# Minibinder design review: succinate-CoA ligase

The target is succinate-CoA ligase from Actinomycetota.

Target sequence: MDQAERDELTGIYRDARMIAVVGASADPAKAAHQIPLYLQQQGYRIRPVNPRGGELFGEPVATTLSEVAGPVDVVDVFRPAAEAAGIARQAVAIGAKVLWLQLGIADDEARRIAEEAGLTVVMDRCMLAVHRELGLGPLRAAA

Starting binder: DDDDYDSEDDYDNMFVRRMARRLRRKMRQHGVSDPGNIDALVDRLFDPRERRQYREMQEVFRDSFLRRLRRYLQ

Structure prediction before any mutation:
Amino acid sequence: MDQAERDELTGIYRDARMIAVVGASADPAKAAHQIPLYLQQQGYRIRPVNPRGGELFGEPVATTLSEVAGPVDVVDVFRPAAEAAGIARQAVAIGAKVLWLQLGIADDEARRIAEEAGLTVVMDRCMLAVHRELGLGPLRAAA
Amino acid sequence: DDDDYDSEDDYDNMFVRRMARRLRRKMRQHGVSDPGNIDALVDRLFDPRERRQYREMQEVFRDSFLRRLRRYLQ
């Protein structure tokens, strides 16, 4: 990871507060559960999105991304690449700042949609792994 | 039918299977029949992008990732 990429990714984590997780899982054995849980433990507010609804991480589960209340900084995606462009359009519509496609997920159309609307796009990276690689630690509470 | 949202074809299973297929293909291409130490094999046979994907997935699953990957290679 070069310095420019490190600086950009560090900025994403330092500026973010609310992360919408599209494809969040109730199964504690799955990455789509473990990664949002890790990010919550680091101080980020998690807005899980799954068509089944319910409750995850102490938060109500939105059935669609457009139903997430409040400002969203990062849209973190655990869905197949074929769905990524549609999710990018929703991220743009709700005014998100970052579209993050998790490890193994990349889609050029989703990137184009989001970047043309001014979002930062990260693809094929794991938010947990990158957070640890950068050595950031938990978000600091305001003093 | 949104049949794969919480199915066995979910994100985790797809990723591990893809990784195993790639590694098995590389093993065949290089005449390797026994994976031995998978970390060493990845360092030897994977390109930088594939190695990064492998390392990042290990951060999530730690010990269980290697067990799952080895099972697929049998």
């Amino acid at each position: 990871m070069d310095q420019a990429e490190r600086d950009e990714l560090t900025g994403i984590y330092r500026d973010a507060r609310m992360i919408a997780v599209v494809g969040a899982s109730a199964d504690p054995a799955k990455a789509a559960h473990q990664i949002p849980l890790y990010l919550q433990q680091q101080g980020y507010r998690i807005r899980p999105v799954n068509p089944r609804g319910g409750e995850l991480f102490g938060e109500p589960v939105a059935t669609t991304l457009s139903e997430v209340a409040g400002p969203v900084d990062v849209v973190d995606v655990f869905r197949p690449a074929a769905e990524a462009a549609g999710i990018a359009r929703q991220a743009v519509a709700i005014g998100a700042k970052v579209l993050w496609l998790q490890l193994g997920i990349a889609d050029d159309e989703a990137r184009r949609i989001a970047e043309e609307a001014g979002l930062t796009v990260v693809m094929d990276r794991c938010m947990l792994a990158v957070h640890r690689e950068l050595g950031l630690g938990p978000l600091r509470a305001a003093a | 039918d949104d049949d794969d949202y919480d199915s066995e074809d979910d994100y985790d299973n797809m990723f591990v299977r893809r990784m195993a297929r790639r590694l098995r293909r590389k093993m065949r291409q290089h005449g390797v029949s026994d994976p031995g130490n998978i970390d060493a094999l990845v360092d030897r046979l994977f390109d930088p992008r594939e190695r990064r994907q492998y390392r990042e997935m290990q951060e999530v699953f730690r010990d269980s990732f290697l067990r799952r990957l080895r099972r697929y290679l049998q």

All structures and outcomes here are computed predictions, and none has been confirmed by experiment.

1. Were the binder to take on Y5->H and R49->V, its predicted binding would stay about the same. Binder Y5, in the N-terminal loop, hydrogen-bonds to the backbone of target G23 and lies against target N50, P51 and R79, while R49 in helix 3 forms a salt bridge with target D124. Neither replacement keeps a steady contact. These interactions seem dispensable, though a new hydrogen bond from binder R18 to the target G104 backbone may compensate. The starting design remains the baseline.

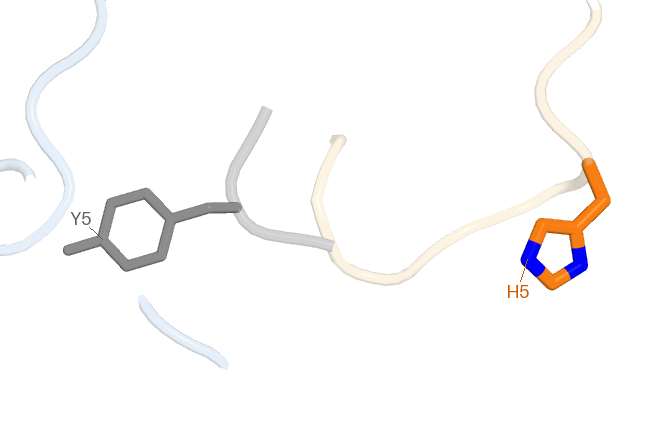
The Y5->H swap, with the old binder laid onto the new pose; in close-ups the old side chain is gray, the new one orange and any target residues blue. Each close-up shows one of several predicted models, with close polar atoms joined by dashes; only those that persist from model to model count as bonds in the text.

2. For F15->S, the predicted verdict is an impaired binder. In helix 1, the phenylalanine ring rests on target L103 and G104, whereas serine only grazes L103. Binder R52 and E59 also lose hydrogen bonds to the target. A small polar side chain probably leaves this hydrophobic spot poorly covered, and F15 stays.

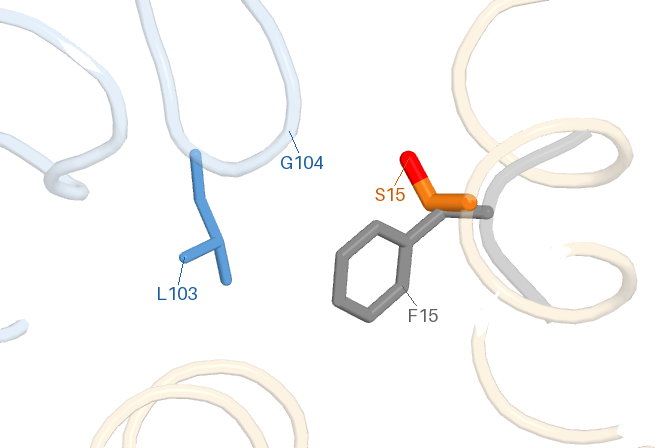
The F15->S swap beside target L103 and G104.

3. Predicted affinity following E56->K turns out far lower. From helix 3, the glutamate forms a salt bridge with target R125, hydrogen-bonds to the backbone of target C126 and sits against target L103 and A129. The lysine variant cannot be placed reliably on the target. A positive charge would be expected to repel target R125, and lysine cannot stand in as a hydrogen-bond acceptor.

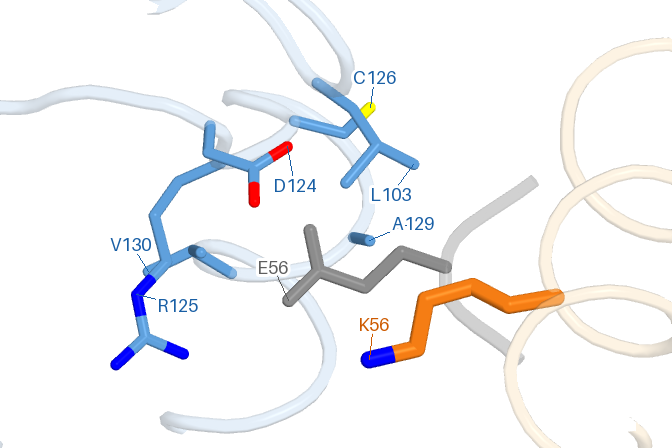
The E56->K swap among target L103, R125, C126 and A129.

4. With S7->D and R52->Q, the binder would be expected to lose affinity. Loop position 7 has no stable contact in either form. Binder R52, in helix 3, holds target D124 through a salt bridge and a hydrogen bond to its backbone; glutamine keeps only the packing against target R125. Losing that hold plausibly outweighs relief from the nearby positive charge of target R125, although the swaps are not tested separately.

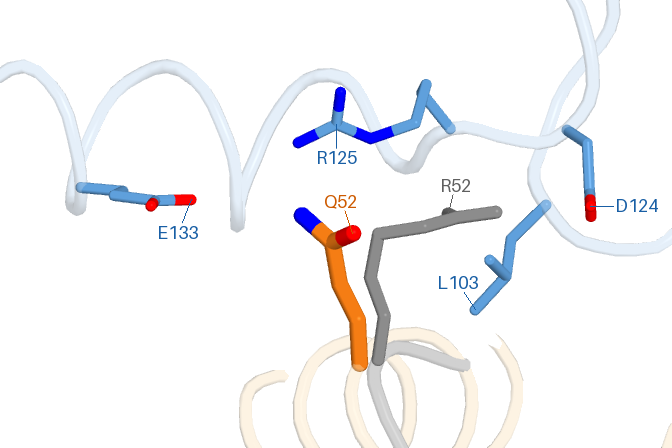
The R52->Q swap with target L103, D124, R125 and E133.

5. The variant with D10->E and V60->W is judged a much poorer binder in the prediction. In the baseline, loop residue D10 pairs with target K30, and V60 in helix 3 fits against target A31 and I35. No dependable pose emerges for the variant. Since glutamate preserves the charge at position 10, crowding by the bulky tryptophan is the likelier cause, but that is an inference.

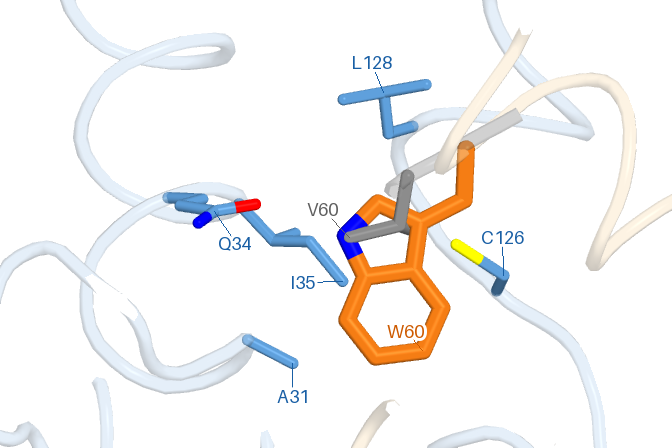
The V60->W swap near target A31, Q34, I35 and L128.

6. After E56->M and F61->R, computed affinity falls sharply. Methionine cannot reproduce the glutamate's bonds to target R125 and C126, and arginine puts a charge where the helix 3 phenylalanine meets target A31. Either change could hurt, and the variant's placement is too uncertain to show new contacts.

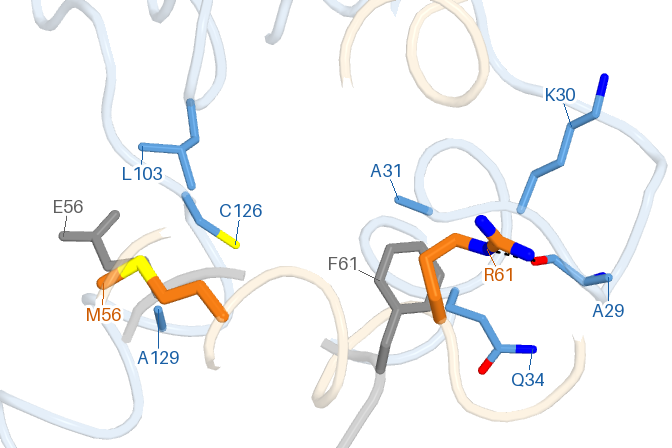
The E56->M and F61->R swaps with target K30, A31, L103 and C126.

7. Were D6->L made, modelled binding would hardly change. This binder loop aspartate forms a salt bridge with the target's R52, and leucine makes no lasting contact in its place. Exposed charge pairs on flexible loops often contribute little, which may be the case here. The baseline keeps D6.

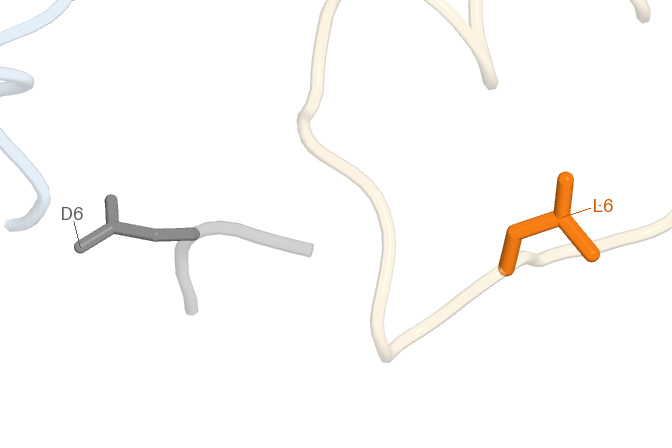
The D6->L swap, with the old binder laid onto the new pose.

8. For Y5->R with R52->Y, the predicted verdict is a severely impaired binder. Arginine at position 5 keeps none of the tyrosine's contacts, and the new Y52 gives up target D124 to brush target A129, V130 and E133. The binder shifts, and its E56 loses the salt bridge to target R125. Because step 1 tolerates losing the Y5 contacts, position 52 is the stronger suspect.

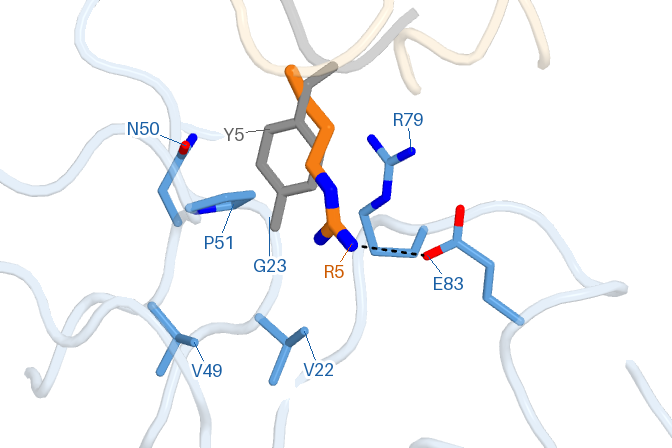
The Y5->R swap near target G23, N50, P51 and R79.

9. Modelled affinity following Y5->Q and E56->W comes out far lower. The swaps remove the binder tyrosine beside target G23 and the carboxylate facing target R125, and no trustworthy pose results. Lysine, methionine and tryptophan at binder position 56 all accompany large losses, suggesting a need for the acidic group, though only lysine is tested alone.

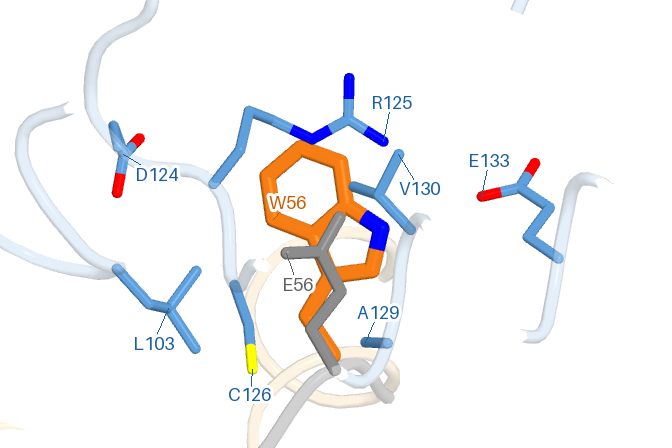
The E56->W variant laid onto the earlier pose, with target L103, R125, C126 and A129.

10. Were the binder to take on L66->R, the predicted result would be improved binding. Position 66, in helix 4, has no steady target contact as leucine or arginine, so direct interactions do not explain the gain. Binder V60 does pick up packing against target L128, perhaps through a small adjustment in how the helices sit. This variant becomes the baseline.

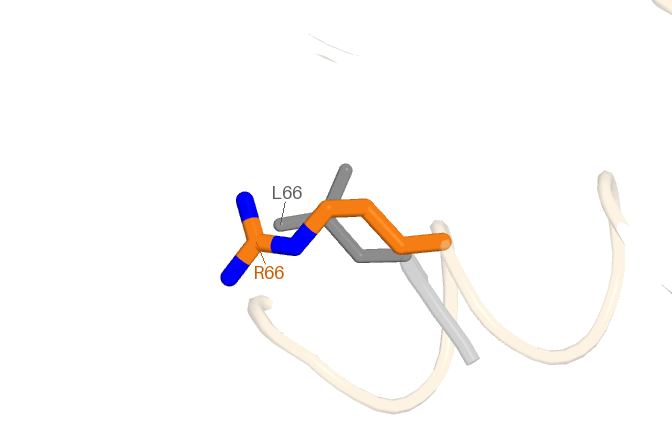
The L66->R swap on the binder.

11. The L45->F and R62->G variant rates as an equivalent binder in the prediction. Position 45, in helix 2, does not engage the target before or after. Glycine at loop position 62 removes a positive charge near target R132, while binder V60 loses its contact with target A31. These effects may cancel, or each may be minor. Neither swap is carried forward.

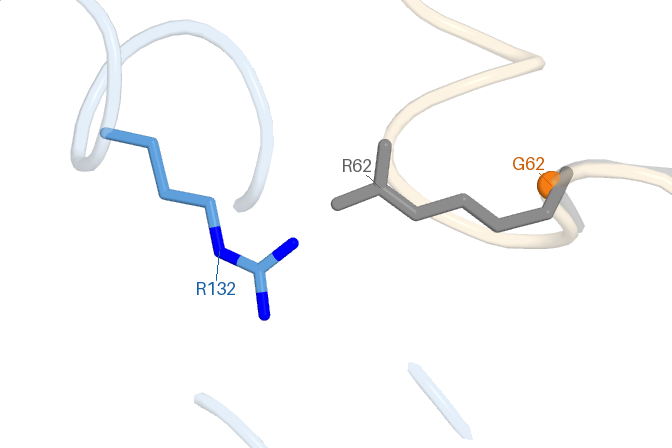
The R62->G swap beside target R132.

12. With M14->V and F61->R, predicted affinity is lower. Binder M14, in helix 1, only skims target P80, and valine loses that touch. In this baseline, binder F61 lies across target K30, A31 and Q34; arginine trades that packing for a hydrogen bond to the target A29 backbone. The trade looks unfavorable, though valine, a weaker helix former, may share the blame.

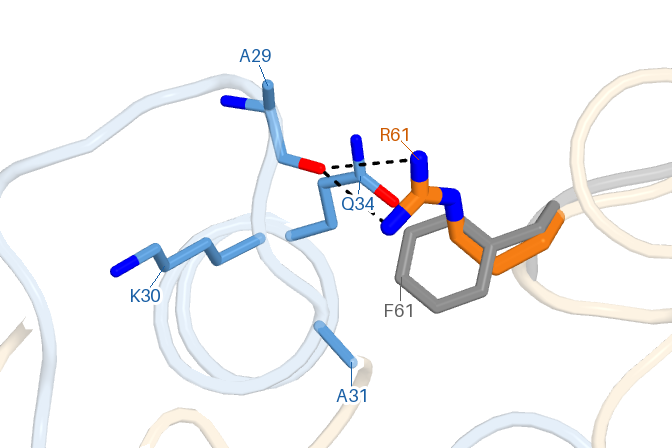
The F61->R swap with target A29, K30, A31 and Q34.

13. Taking on F15->R and F61->W would bring a large loss of predicted binding. Binder R15 keeps contact with target G104 and hydrogen-bonds to its backbone, but no longer covers target L103. Binder W61, despite its size, makes only glancing contact with target A29 and A31, and binder V60 leaves target L128. The added hydrogen bonding apparently cannot repay the lost nonpolar packing.

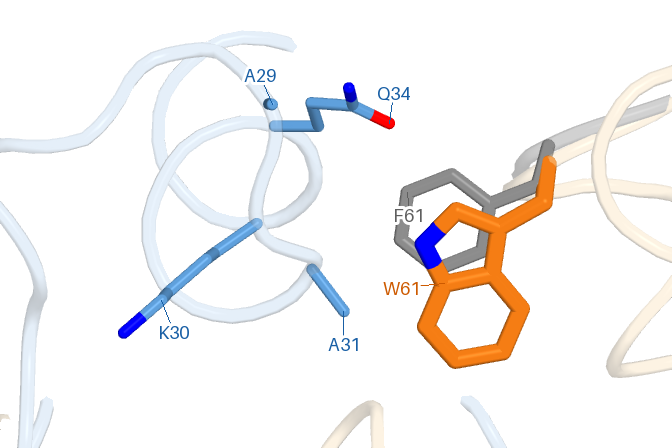
The F61->W swap with target A29, K30, A31 and Q34.

14. For S7->D with Q53->M, the computed verdict is a weaker binder. Binder Q53, in helix 3, leans on target L103 and hydrogen-bonds to target D124; methionine retains only the L103 contact. As in step 4, this points to the value of polar partners for target D124. Both steps include S7->D, however, so a cost from that swap cannot be excluded, even though it has no steady contact.

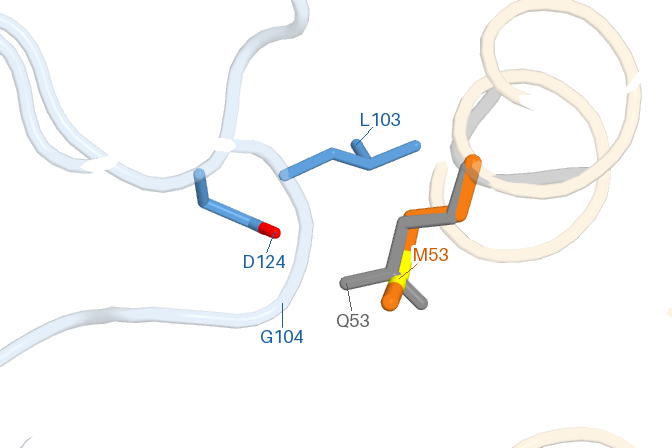
The Q53->M swap beside target L103, G104 and D124.

15. Predicted affinity following M19->F and Q58->M turns out higher. Neither position 19 in helix 1 nor position 58 in helix 3 holds a target contact before or after. Elsewhere, binder Y5, V60 and F61 lose packing against target P51, L128 and Q34, respectively, so the contacts do not account for the gain. An effect on the binder's own fold is possible. Both swaps enter the baseline, with neither credited alone.

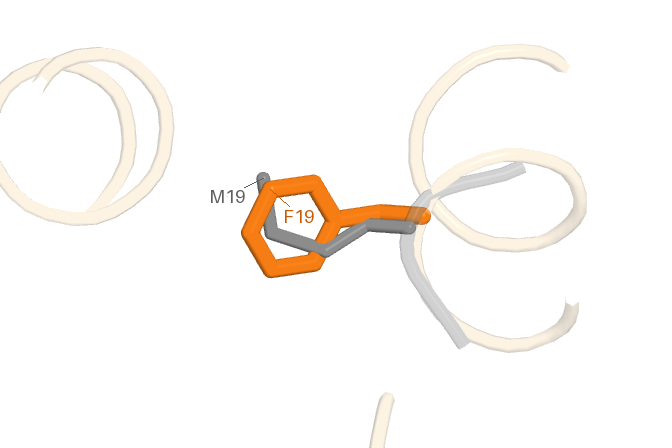
The M19->F swap on the binder.

16. Were Y5->D introduced, expected binding would be much the same. In the current baseline, binder Y5 already has no persistent contact with the target, and aspartate gains none, which fits a position with little influence. The swap is not kept.

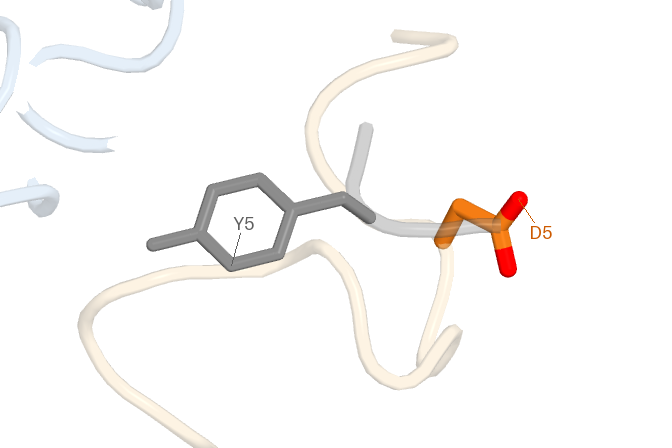
The Y5->D swap, with the old binder laid onto the new pose.

17. The variant carrying Y11->L and Q53->F is predicted to be a far weaker binder. Binder Y11, in helix 1, nestles among target A31, F78, Q102, L103 and I105 and hydrogen-bonds to the L103 backbone; leucine reaches only F78. Binder F53 still meets target L103 but loses the bond to target D124. The pose moves, and binder R52 also releases D124. Two anchoring sites seem to weaken together, in unknown proportions.

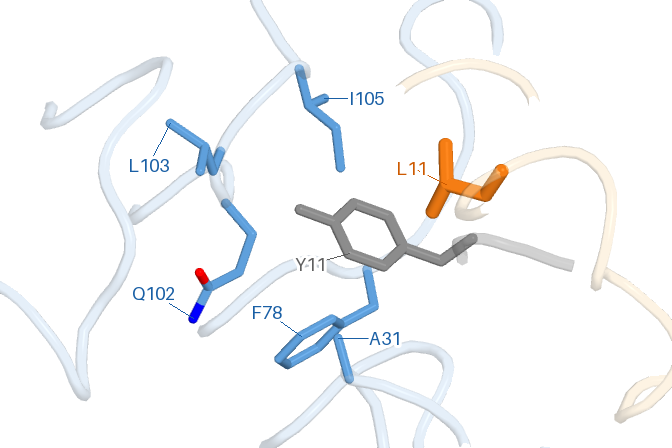
The Y11->L swap among target A31, F78, Q102, L103 and I105.

18. After Y5->V and F61->L, computed affinity rises. Binder position 5 remains without a steady contact, and L61 keeps the packing on target A31 while giving up target K30. Binder D12 gains a hydrogen bond to the target A32 backbone and V60 regains target L128, although Y11 loses target A31 and E59 loses a hydrogen bond to target R132. The smaller leucine may let its neighbors settle better, but its effect is not isolated. Both swaps join the baseline.

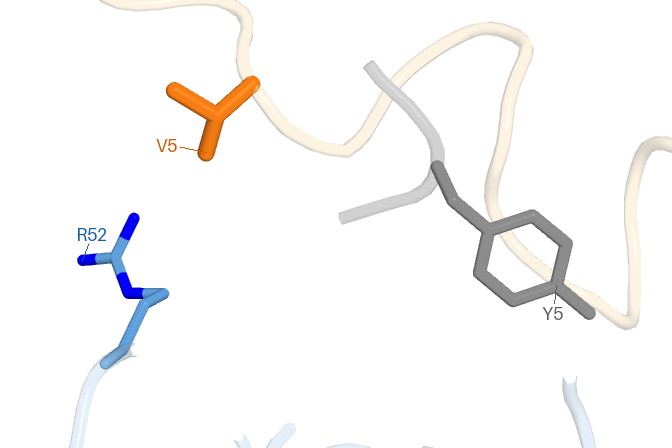
The Y5->V swap near target R52, with the old binder laid onto the new pose.

19. Adding M14->A and R62->E would leave predicted binding essentially unchanged. Alanine loses the methionine's packing on target P80. Glutamate removes the like-charge pairing with target R132 but forms no stable salt bridge to it. As in step 11, a variant without binder R62 shows no net benefit, and the baseline stands.

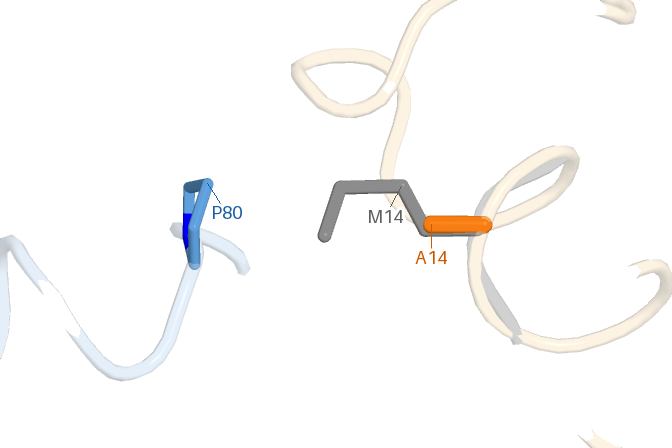
The M14->A swap beside target P80.

The best design overall is the step 18 variant, which carries Y5->V, M19->F, Q58->M, F61->L and L66->R. It is predicted to bind far better than the starting design, and its interface is modelled with confidence.

Final binder: DDDDVDSEDDYDNMFVRRFARRLRRKMRQHGVSDPGNIDALVDRLFDPRERRQYREMMEVLRDSFRRRLRRYLQ

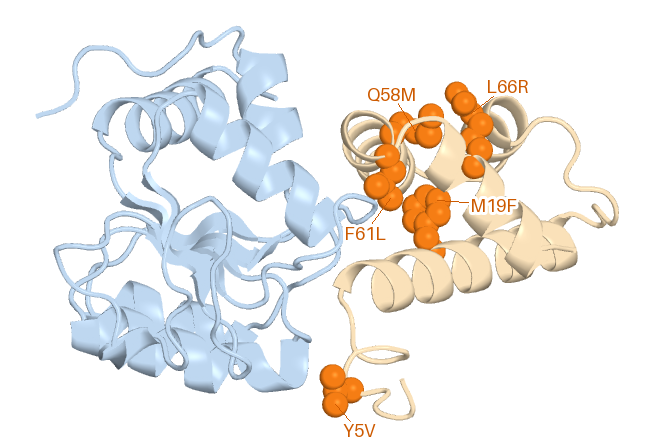
The whole final complex, with the target pale blue, the binder pale orange and the side chains that differ from the start as orange spheres.

The predictions favor a binder that surrounds target L103 with helices 1 and 3 and supplies polar partners for target D124, R125 and C126. The clearest preference is for glutamate at binder position 56, which pairs with target R125 and bonds to the C126 backbone. Arginine at 52 and glutamine at 53 appear to suit target D124, though that evidence comes from paired swaps. On helix 1, the favored side chains are aromatic: phenylalanine at 15 over target L103 and G104, and tyrosine at 11, which combines broad packing with a hydrogen bond.

Around target A31, the predictions favor modest hydrophobic side chains, with valine at binder position 60 and leucine at 61. Binder D10, D12 and E59 add polar contacts to target K30, the A31 and A32 backbone, and R132, respectively, and binder M57 packs against target A31 and L103, but their individual worth is untested. Binder positions 5, 6, 14, 49 and 62 look tolerant. Binder F19, M58 and R66 are worth retaining, since they accompany predicted gains without steady target contacts.

The predictions argue against removing the acid at binder position 56, putting polar residues at 15, stripping the bonds that 52 and 53 make to target D124, or shrinking Y11. Tryptophan at 60 or 61 and arginine at 61 also merit caution, as each appears only in paired variants with weaker predicted binding.